# Design review: a nanobody against a bacterial cytochrome c domain

Target, a cytochrome c domain-containing protein from Bacteria: MKQLFAMLTAGTFFYALVWSLSAPTASVQAAAGNAANGKKLYAAQCTVCHGVLGKGDGPAGKSLKPPARDLSSGVFKYGSSDAALAKLIKTGKSPMPGFANLSDQQLKDLVAYIRTLKKK

Starting binder, a 116-residue nanobody: EVQLQASGGGLVQAGGSLRLSCAASRSISGFSYMGWYRQAPGKQRELVASIFINGGTYYPDSVKGRFAISRDNAENTVYLQMNSLKPEDTAVYYCNTYSEDLGDFWGQGTQVTVSS

Predicted structure:
Amino acid sequence: MKQLFAMLTAGTFFYALVWSLSAPTASVQAAAGNAANGKKLYAAQCTVCHGVLGKGDGPAGKSLKPPARDLSSGVFKYGSSDAALAKLIKTGKSPMPGFANLSDQQLKDLVAYIRTLKKK
Amino acid sequence: EVQLQASGGGLVQAGGSLRLSCAASRSISGFSYMGWYRQAPGKQRELVASIFINGGTYYPDSVKGRFAISRDNAENTVYLQMNSLKPEDTAVYYCNTYSEDLGDFWGQGTQVTVSS
């Protein structure tokens, strides 16, 4: 047990880098969505309305009233936080159906992918 | 590759009801979207009902409360129940499906005529 404390005193420069990398990175990874998994979910369930590139131009999306949102604009009417987007996807807002069957992690993954659709 | 056959149209008096059927040539259980559209002479095609893979539905205000879309995966068929029909509902009605793997498909139209 005391040998673990002796390692912490050798080389103060590496000690500071290890702490900053460990604590915040682990916390962010625990909360972060996986955009690759989000892409698969999006392709299966969202493309029909929002389109392959998220422009709201899917074959059914233009016919909705209101039309499917252009996700590539980066403008979100009902809140732009990850939590607000996840809630909107889960509960829906007519004409968009709710996806209550998706887990919290799947919703995070979808939101992460949706962020990648923003135009430069 | 998906064939859709719409049927059940016809002539009906105002206030009457019709049920349209859209039979698919293959399983519909994996389709993310199925919908009914209508087009009156000189008008653009407009959506009147949608059903999504998760069972959610959408109706524009012009038909909400009067029309009901449903699907029967065992029969590979989507239905449109149309109640309290008005002369303004007169149009050719088209069914449509979408699947990520197969794309977008349309049926032939069925005529609905509502007399006053």

## The site and the starting point

Cytochrome c domains hold their heme through a CxxCH motif, here C46 to H50 of the target. The surface considered in this review includes part of that motif. It takes in the helical residues A43, A44, Q45, T47, V48, C49 and S63, together with the loop residues P59, A60, L64, K65, S94, P95, P97, G98 and F99. Most of these are small or nonpolar, and K65 is the only one with a charged side chain.

Structures and binding outcomes alike came from a structure prediction model; they are plausible estimates, and nothing here was measured.

Each round placed one or two mutations on the template, meaning the best design so far. Binder residues are numbered sequentially along the chain. The starting binder had no modelled pose firm enough to read contacts from.

## CDR1 and CDR3: positions 33, 98 and 100

The first round combined Y to T at position 33, in CDR1, with Y to F at position 98, in CDR3. Variant Y33T plus Y98F, scored against the target: a predicted loss in affinity. The starting binder remained the template. Neither it nor the variant had a reliable pose, so contacts cannot explain the result. One mutation removed an aromatic ring and the other only a hydroxyl, and the round cannot say which mattered.

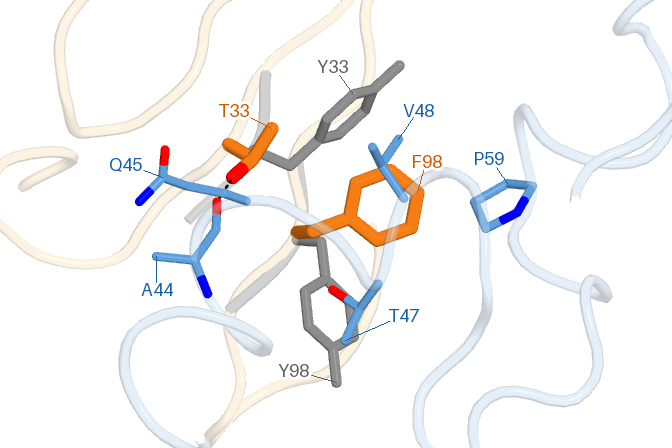
Close-up of Y to T at position 33 and Y to F at position 98, with the old side chains in gray, the new ones in orange and target residues A44, Q45, T47, V48 and P59 in blue. Dashes in these pictures mark polar contacts in a single prediction; the discussion ignores those that don't recur across predictions.

The next round tested E to Y at position 100, in CDR3. In this binder, the mutation was predicted to boost binding, and E100Y was carried into the template. E100 had no readable contacts. Y100 was modelled against the target's A43, T47 and V52. A likely reason is that an aromatic side chain suits this small, largely nonpolar patch better than a negative charge does.

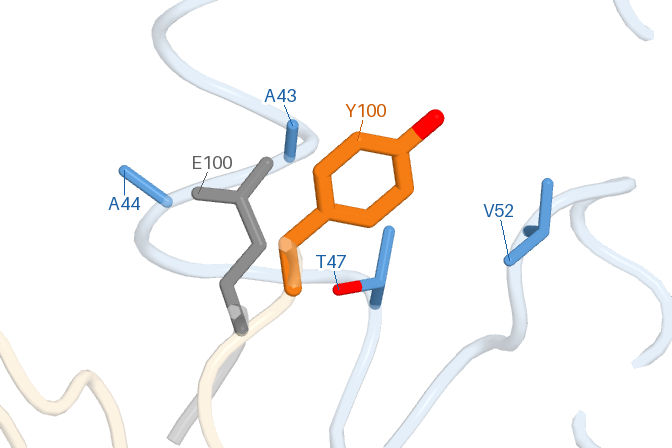
Close-up of E to Y at position 100, with target residues A43, A44, T47 and V52.

Attention then returned to position 98, with Y to E. One would expect the Y98E variant, compared with the template, to bind the target far more weakly, so it was dropped. In the template, Y98 hydrogen-bonded to the target's T47 and lay against V48 and P59. With E98, the model no longer gave a dependable pose. The negative charge was probably a poor match for nonpolar V48 and P59.

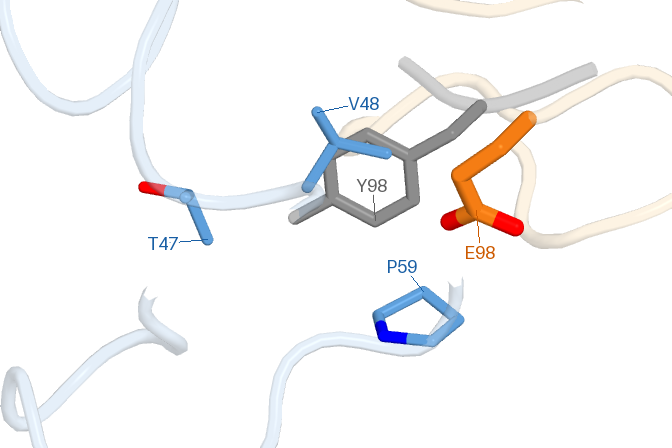
Close-up of Y to E at position 98, with target residues T47, V48 and P59.

## CDR2: positions 56 and 52

This round made a single mutation, G to V at position 56 in CDR2. If it is applied to the binder, binding is predicted to stay flat, and the template was left unchanged. G56 had only a marginal contact with the target's P97, while V56 settled firmly against it. Elsewhere, the binder's I53 lost its contact with Q45, and N54 lost both its hydrogen bond to the backbone of G98 and its packing on F99. The added nonpolar contact may simply have been offset by those losses.

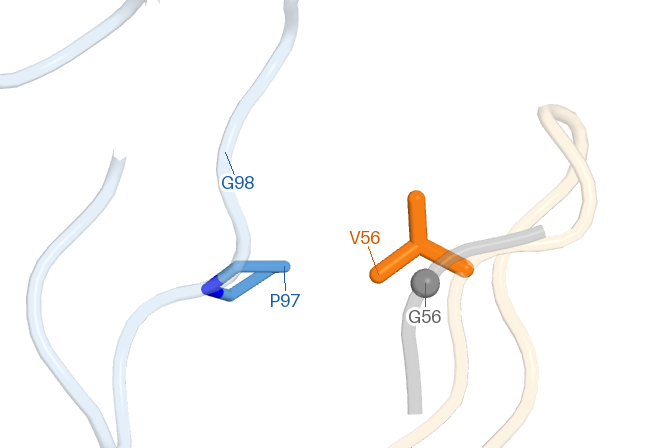
Close-up of G to V at position 56, with target residues P97 and G98.

F to K at position 52, also in CDR2, followed. Binder with F52K: a much weaker predicted hit than the template, which therefore kept its phenylalanine. F52 had rested against the target's P97, and K52 had no pose that could be trusted. The plausible reading is that a charged, flexible chain cannot stand in for an aromatic ring against a proline.

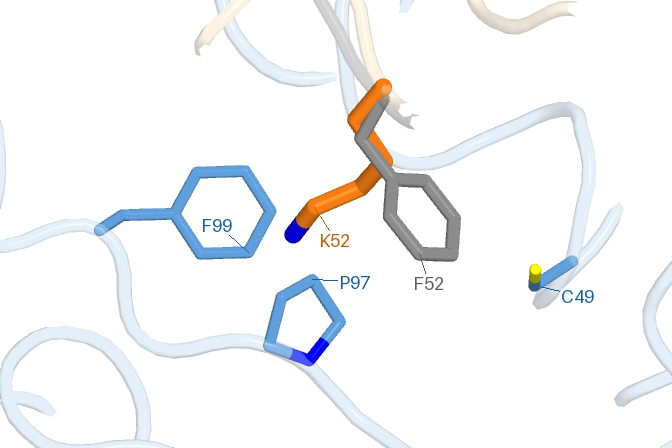
Close-up of F to K at position 52, laid onto the earlier design's pose, with target residues C49, P97 and F99.

## CDR2 and CDR3 together: positions 53, 100, 56 and 58

Two mutations came together here: I to N at position 53, in CDR2, and Y to L at position 100, in CDR3. It seems from the prediction that the pair, when placed in the template, was unfavorable to binding, and neither was kept. I53 had packed on the target's Q45, and Y100 on A43, T47 and V52. Neither replacement had a contact that could be read with confidence. Leucine is nonpolar but has no ring, which may have counted against it, though the asparagine could equally have been responsible.

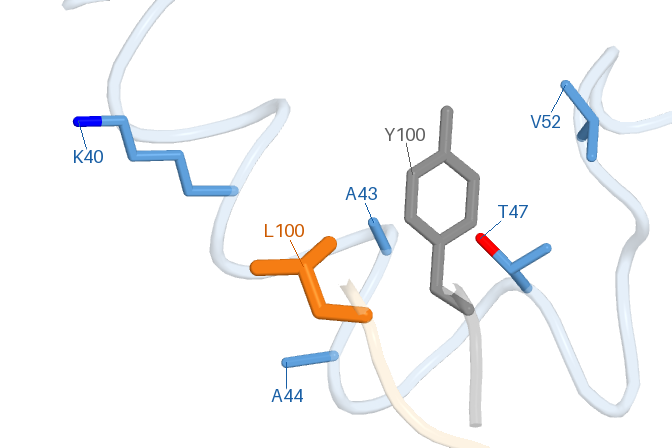
Close-up of Y to L at position 100, with target residues K40, A43, A44, T47 and V52.

Position 100 was then changed alone, Y to N. Variant Y100N, scored against the target: a predicted loss in affinity, so Y100 stayed. The tyrosine's packing against A43, T47 and V52 was the contact at stake, and the asparagine left no confident pose in its place. Asparagine is smaller, polar and not aromatic, so it probably offered this patch too little to pack against.

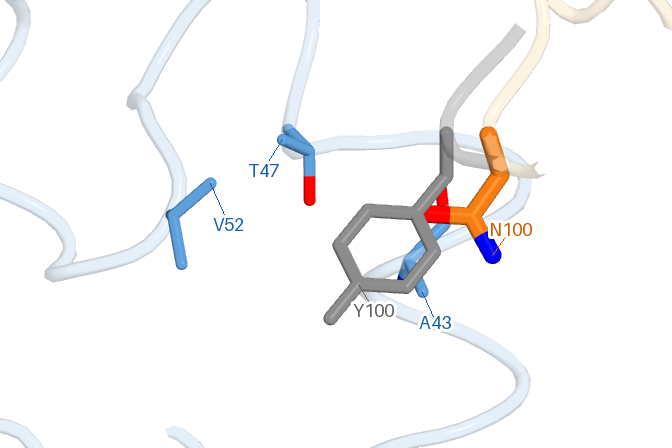
Close-up of Y to N at position 100, with target residues A43, T47 and V52.

The following round paired G to F at position 56 with Y to I at position 58, both in CDR2. In this binder, the two together were predicted to reduce binding, and the template did not change. G56 had only grazed P97. Y58 had been doing more, packing on the target's L64 and P95 and hydrogen-bonding to the backbone of K65. No clear pose survived the changes. Isoleucine has no polar group with which to keep that hydrogen bond, a possible cause, but the bulky F56 cannot be ruled out.

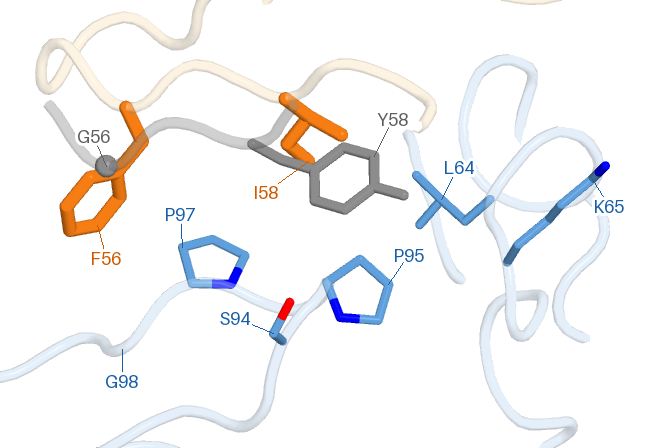
Close-up of G to F at position 56 and Y to I at position 58, with target residues L64, K65, S94, P95, P97 and G98.

## CDR1: position 33

Y to W at position 33, in CDR1, was tried by itself. One would expect the Y33W variant, compared with the template, to bind the target more tightly, and the mutation was carried forward. Y33 had packed on the target's V48 and A60. W33 held both and added C49 and L64, while the binder's F52 also gained contact with C49. The larger aromatic surface of tryptophan is the likely reason.

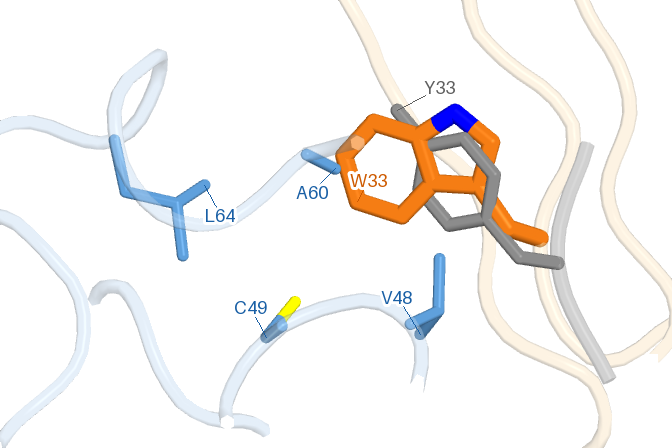
Close-up of Y to W at position 33, with target residues V48, C49, A60 and L64.

## CDR2: position 58 and its neighbor 56

With W33 in the template, position 58 was changed on its own, Y to L. If this mutation is applied to the binder, binding is predicted to go down sharply, so Y58 was retained. L58 still packed on the target's L64 and P95, but the hydrogen bond to the backbone of K65 was gone, and W33 lost its contact with L64. Since the nonpolar contacts at position 58 survived, the missing hydrogen bond is a reasonable suspect.

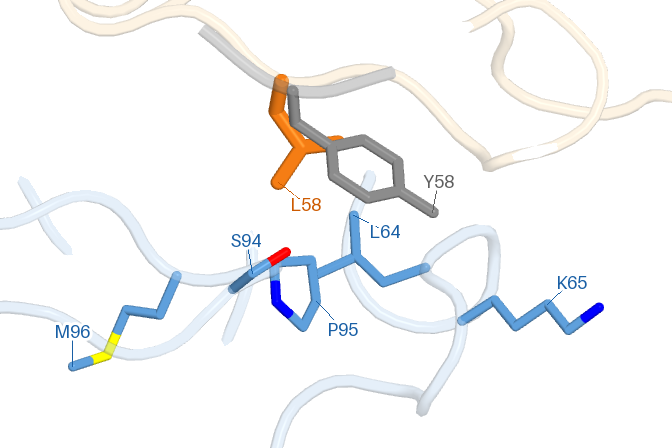
Close-up of Y to L at position 58, with target residues L64, K65, S94, P95 and M96.

Y to D was the next single mutation at position 58. Binder with Y58D: a weaker predicted hit than the template, which again kept the tyrosine. D58 formed a new hydrogen bond to the target's S94 and still touched P95. It lost L64 and the bond to the backbone of K65, and W33 again came away from L64. A small acidic side chain could find a polar partner here, but apparently could not replace the tyrosine's combination of ring and hydroxyl.

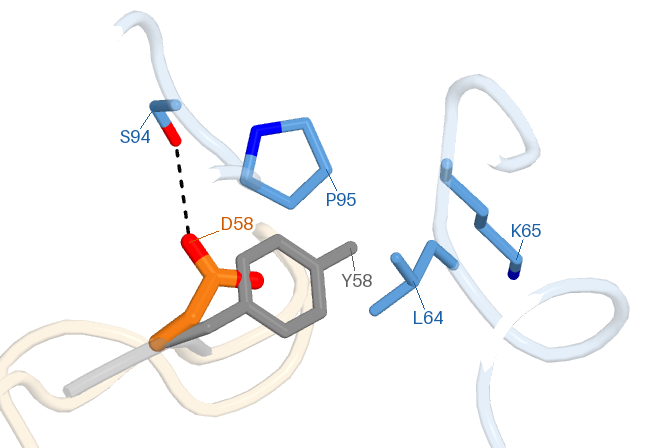
Close-up of Y to D at position 58, with target residues L64, K65, S94 and P95.

Next came G to R at position 56 together with Y to N at position 58. It seems from the prediction that this pair, when placed in the template, was strongly unfavorable to binding, and both were discarded. R56 did pack on the target's P97, where G56 had made only slight contact. N58 kept P95 but lost L64 and the bond to K65. Contacts also disappeared between W33 and L64, I53 and Q45, and N54 and F99. The smaller, ringless N58 may explain part of this, but the share due to R56 is unknown.

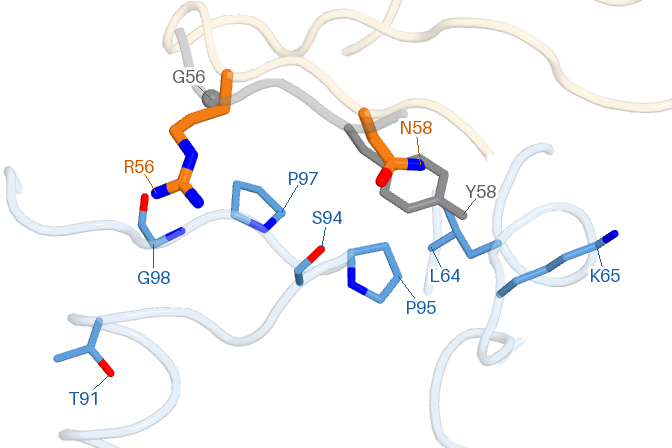
Close-up of G to R at position 56 and Y to N at position 58, with target residues L64, K65, T91, S94, P95, P97 and G98.

## CDR1 with CDR3: positions 32, 98 and 99

Here S to I at position 32, in CDR1, was joined by Y to W at position 98, in CDR3. Variant S32I plus Y98W, scored against the target: a predicted loss in affinity, and the template stood. S32 had lightly touched A44, Q45 and V48; I32 packed on Q45. W98 packed on T47, V48 and P59, but the hydrogen bond to T47 was lost. F52 gained V48 and F99 while giving up C49, W33 lost L64, and I53 lost Q45. The loss of the polar contact at T47 may have weighed against the added bulk, but the two mutations cannot be separated.

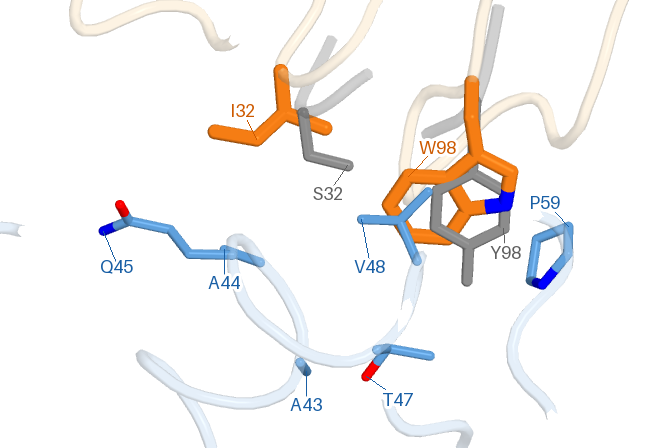
Close-up of S to I at position 32 and Y to W at position 98, with target residues A43, A44, Q45, T47, V48 and P59.

The next pair was S to H at position 32 and S to H at position 99, the latter in CDR3. In this binder, the two were predicted to boost binding, and both joined the template. H32 packed on the target's A44 and Q45, where S32 had only brushed the surface. Position 99 had no steady target contact before or after. F52 gained V48 and F99 but lost C49, while W33 lost L64 and Y37, in the framework, lost S63. The larger, aromatic H32 is a plausible contributor, but no variant tested it apart from H99.

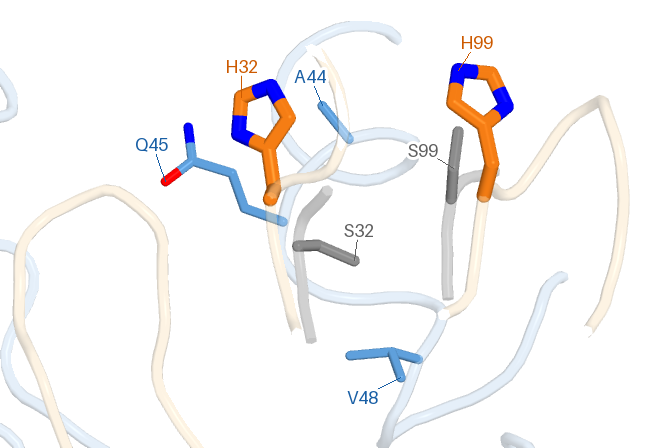
Close-up of S to H at position 32 and S to H at position 99, with target residues A44, Q45 and V48.

## CDR2 and the end of CDR3: positions 52, 58 and 104

F to W at position 52 was combined with D to Y at position 104, near the end of CDR3. One would expect this variant, compared with the template, to bind the target more weakly, so neither mutation was kept. W52 held P97 and F99 but lost V48. Y104 packed on P59, which D104 had scarcely reached, and Y37 gained both packing on S63 and a hydrogen bond to it. On balance the contacts do not account for the loss; the larger ring at position 52 may have fitted less well.

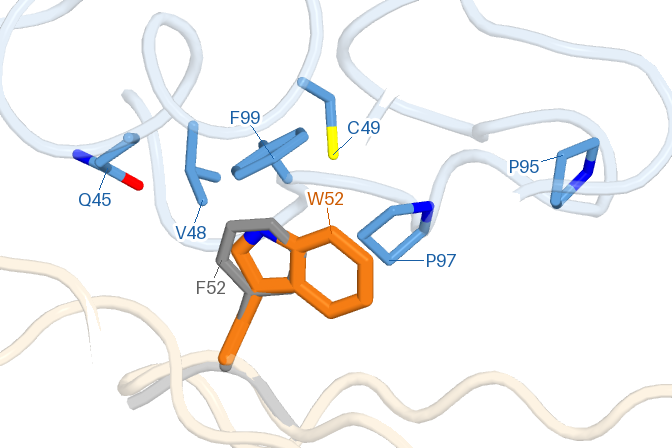
Close-up of F to W at position 52, with target residues Q45, V48, C49, P95, P97 and F99.

Position 104 was then changed alone, D to E. If the mutation is applied to the binder, binding is predicted to stay flat, and D104 remained in the template. E104 packed on the target's P59 more firmly than D104 had. The charge was the same and the side chain only slightly longer, so this contact probably adds little.

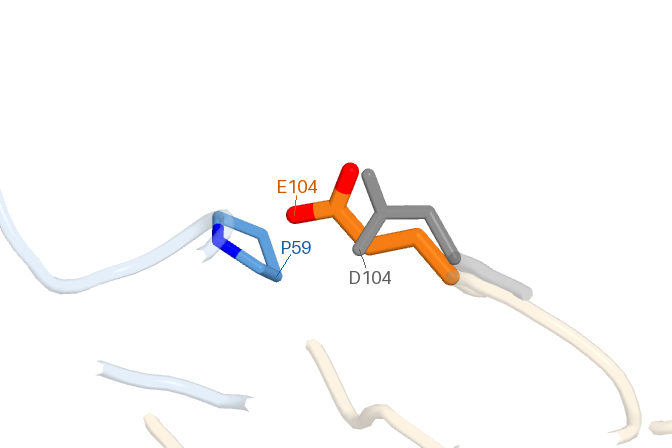
Close-up of D to E at position 104, with target residue P59.

F to Q at position 52 was paired with Y to F at position 58. Binder with both mutations: a much weaker predicted hit than the template, which kept F52 and Y58. F52 had packed on V48, P97 and F99, and Y58 on L64 and P95 with its hydrogen bond to the backbone of K65. Neither new side chain had a reliable pose. Q52 is polar and has no ring, while F58 lacks only the hydroxyl; either change could have hurt.

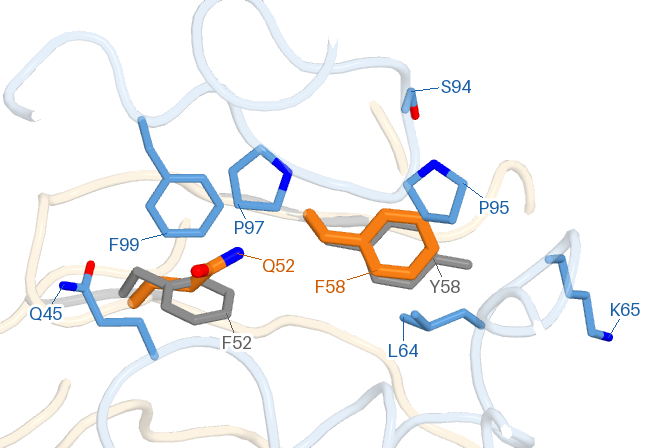
Close-up of F to Q at position 52 and Y to F at position 58, laid onto the earlier design's pose, with target residues Q45, L64, K65, S94, P95, P97 and F99.

## CDR3: positions 98 and 100 together

This round changed Y to I at position 98 and Y to H at position 100. It seems from the prediction that the pair, when placed in the template, was favorable to binding, and both were adopted. Y98 had packed on T47, V48 and P59; I98 kept V48 and P59 and exchanged T47 for A60. H100 kept A43 and A44 but lost T47. Elsewhere, H32 gained a hydrogen bond to the backbone of A44, Y37 regained S63, and F52 reached Q45. A compact nonpolar side chain plausibly suits V48, P59 and A60, though the credit cannot be divided between the two mutations.

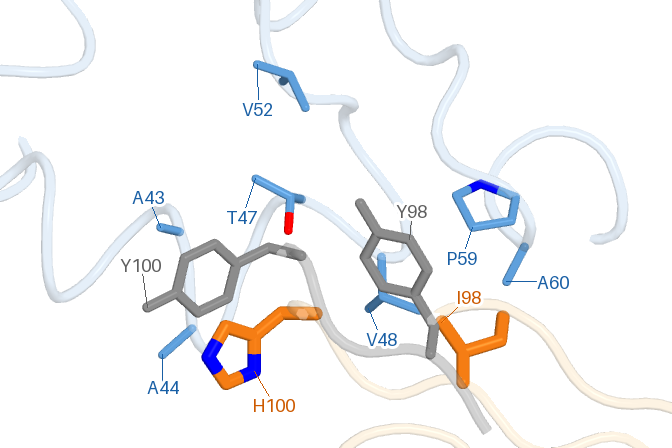
Close-up of Y to I at position 98 and Y to H at position 100, with target residues A43, A44, T47, V48, V52, P59 and A60.

## The resulting binder

That last template was the best design overall. It carries H32, W33, I98, H99 and H100, and is predicted to bind far better than the starting binder. Confidence in its modelled interface is only moderate.

Best design: EVQLQASGGGLVQAGGSLRLSCAASRSISGFHWMGWYRQAPGKQRELVASIFINGGTYYPDSVKGRFAISRDNAENTVYLQMNSLKPEDTAVYYCNTIHHDLGDFWGQGTQVTVSS

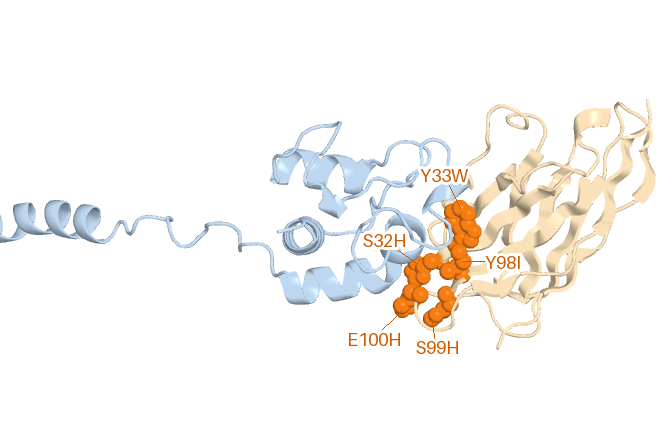
The whole complex, with the target in pale blue, the binder in pale orange and the side chains that differ from the start shown as orange spheres.

## What this target wants from a binder

The predictions favor an interface built on aromatic and compact nonpolar side chains, with a few well-placed hydrogen bonds.

Position 58 should stay tyrosine. It packs on the target's L64 and P95 and hydrogen-bonds to the backbone of K65. Leucine and aspartate were each predicted to be worse alone, as were isoleucine, asparagine and phenylalanine in pairs.

Position 52 favors phenylalanine, facing Q45, V48, P97 and F99. Lysine alone was strongly disfavored; glutamine and tryptophan also lost, but only alongside other mutations. Position 33 favors tryptophan, which covers V48, C49, A60 and L64.

Position 100 seems to want a ring against the alanines at A43 and A44. Tyrosine was favored over glutamate and asparagine, and histidine did well in a pair. Position 98 faces V48, P59 and A60 and should avoid negative charge. Isoleucine is the present choice, though it was tested only together with H100. Histidine at position 32 is promising near A44 and Q45, but was never separated from H99, which has no steady contact of its own.

Positions 56 and 104 offer less. Valine at 56 and glutamate at 104 each added contact without a predicted gain, and bulkier side chains at these sites appeared only in losing pairs. The broader caution is to avoid placing charge against the nonpolar surface, and not to assume that an extra contact will raise the predicted affinity.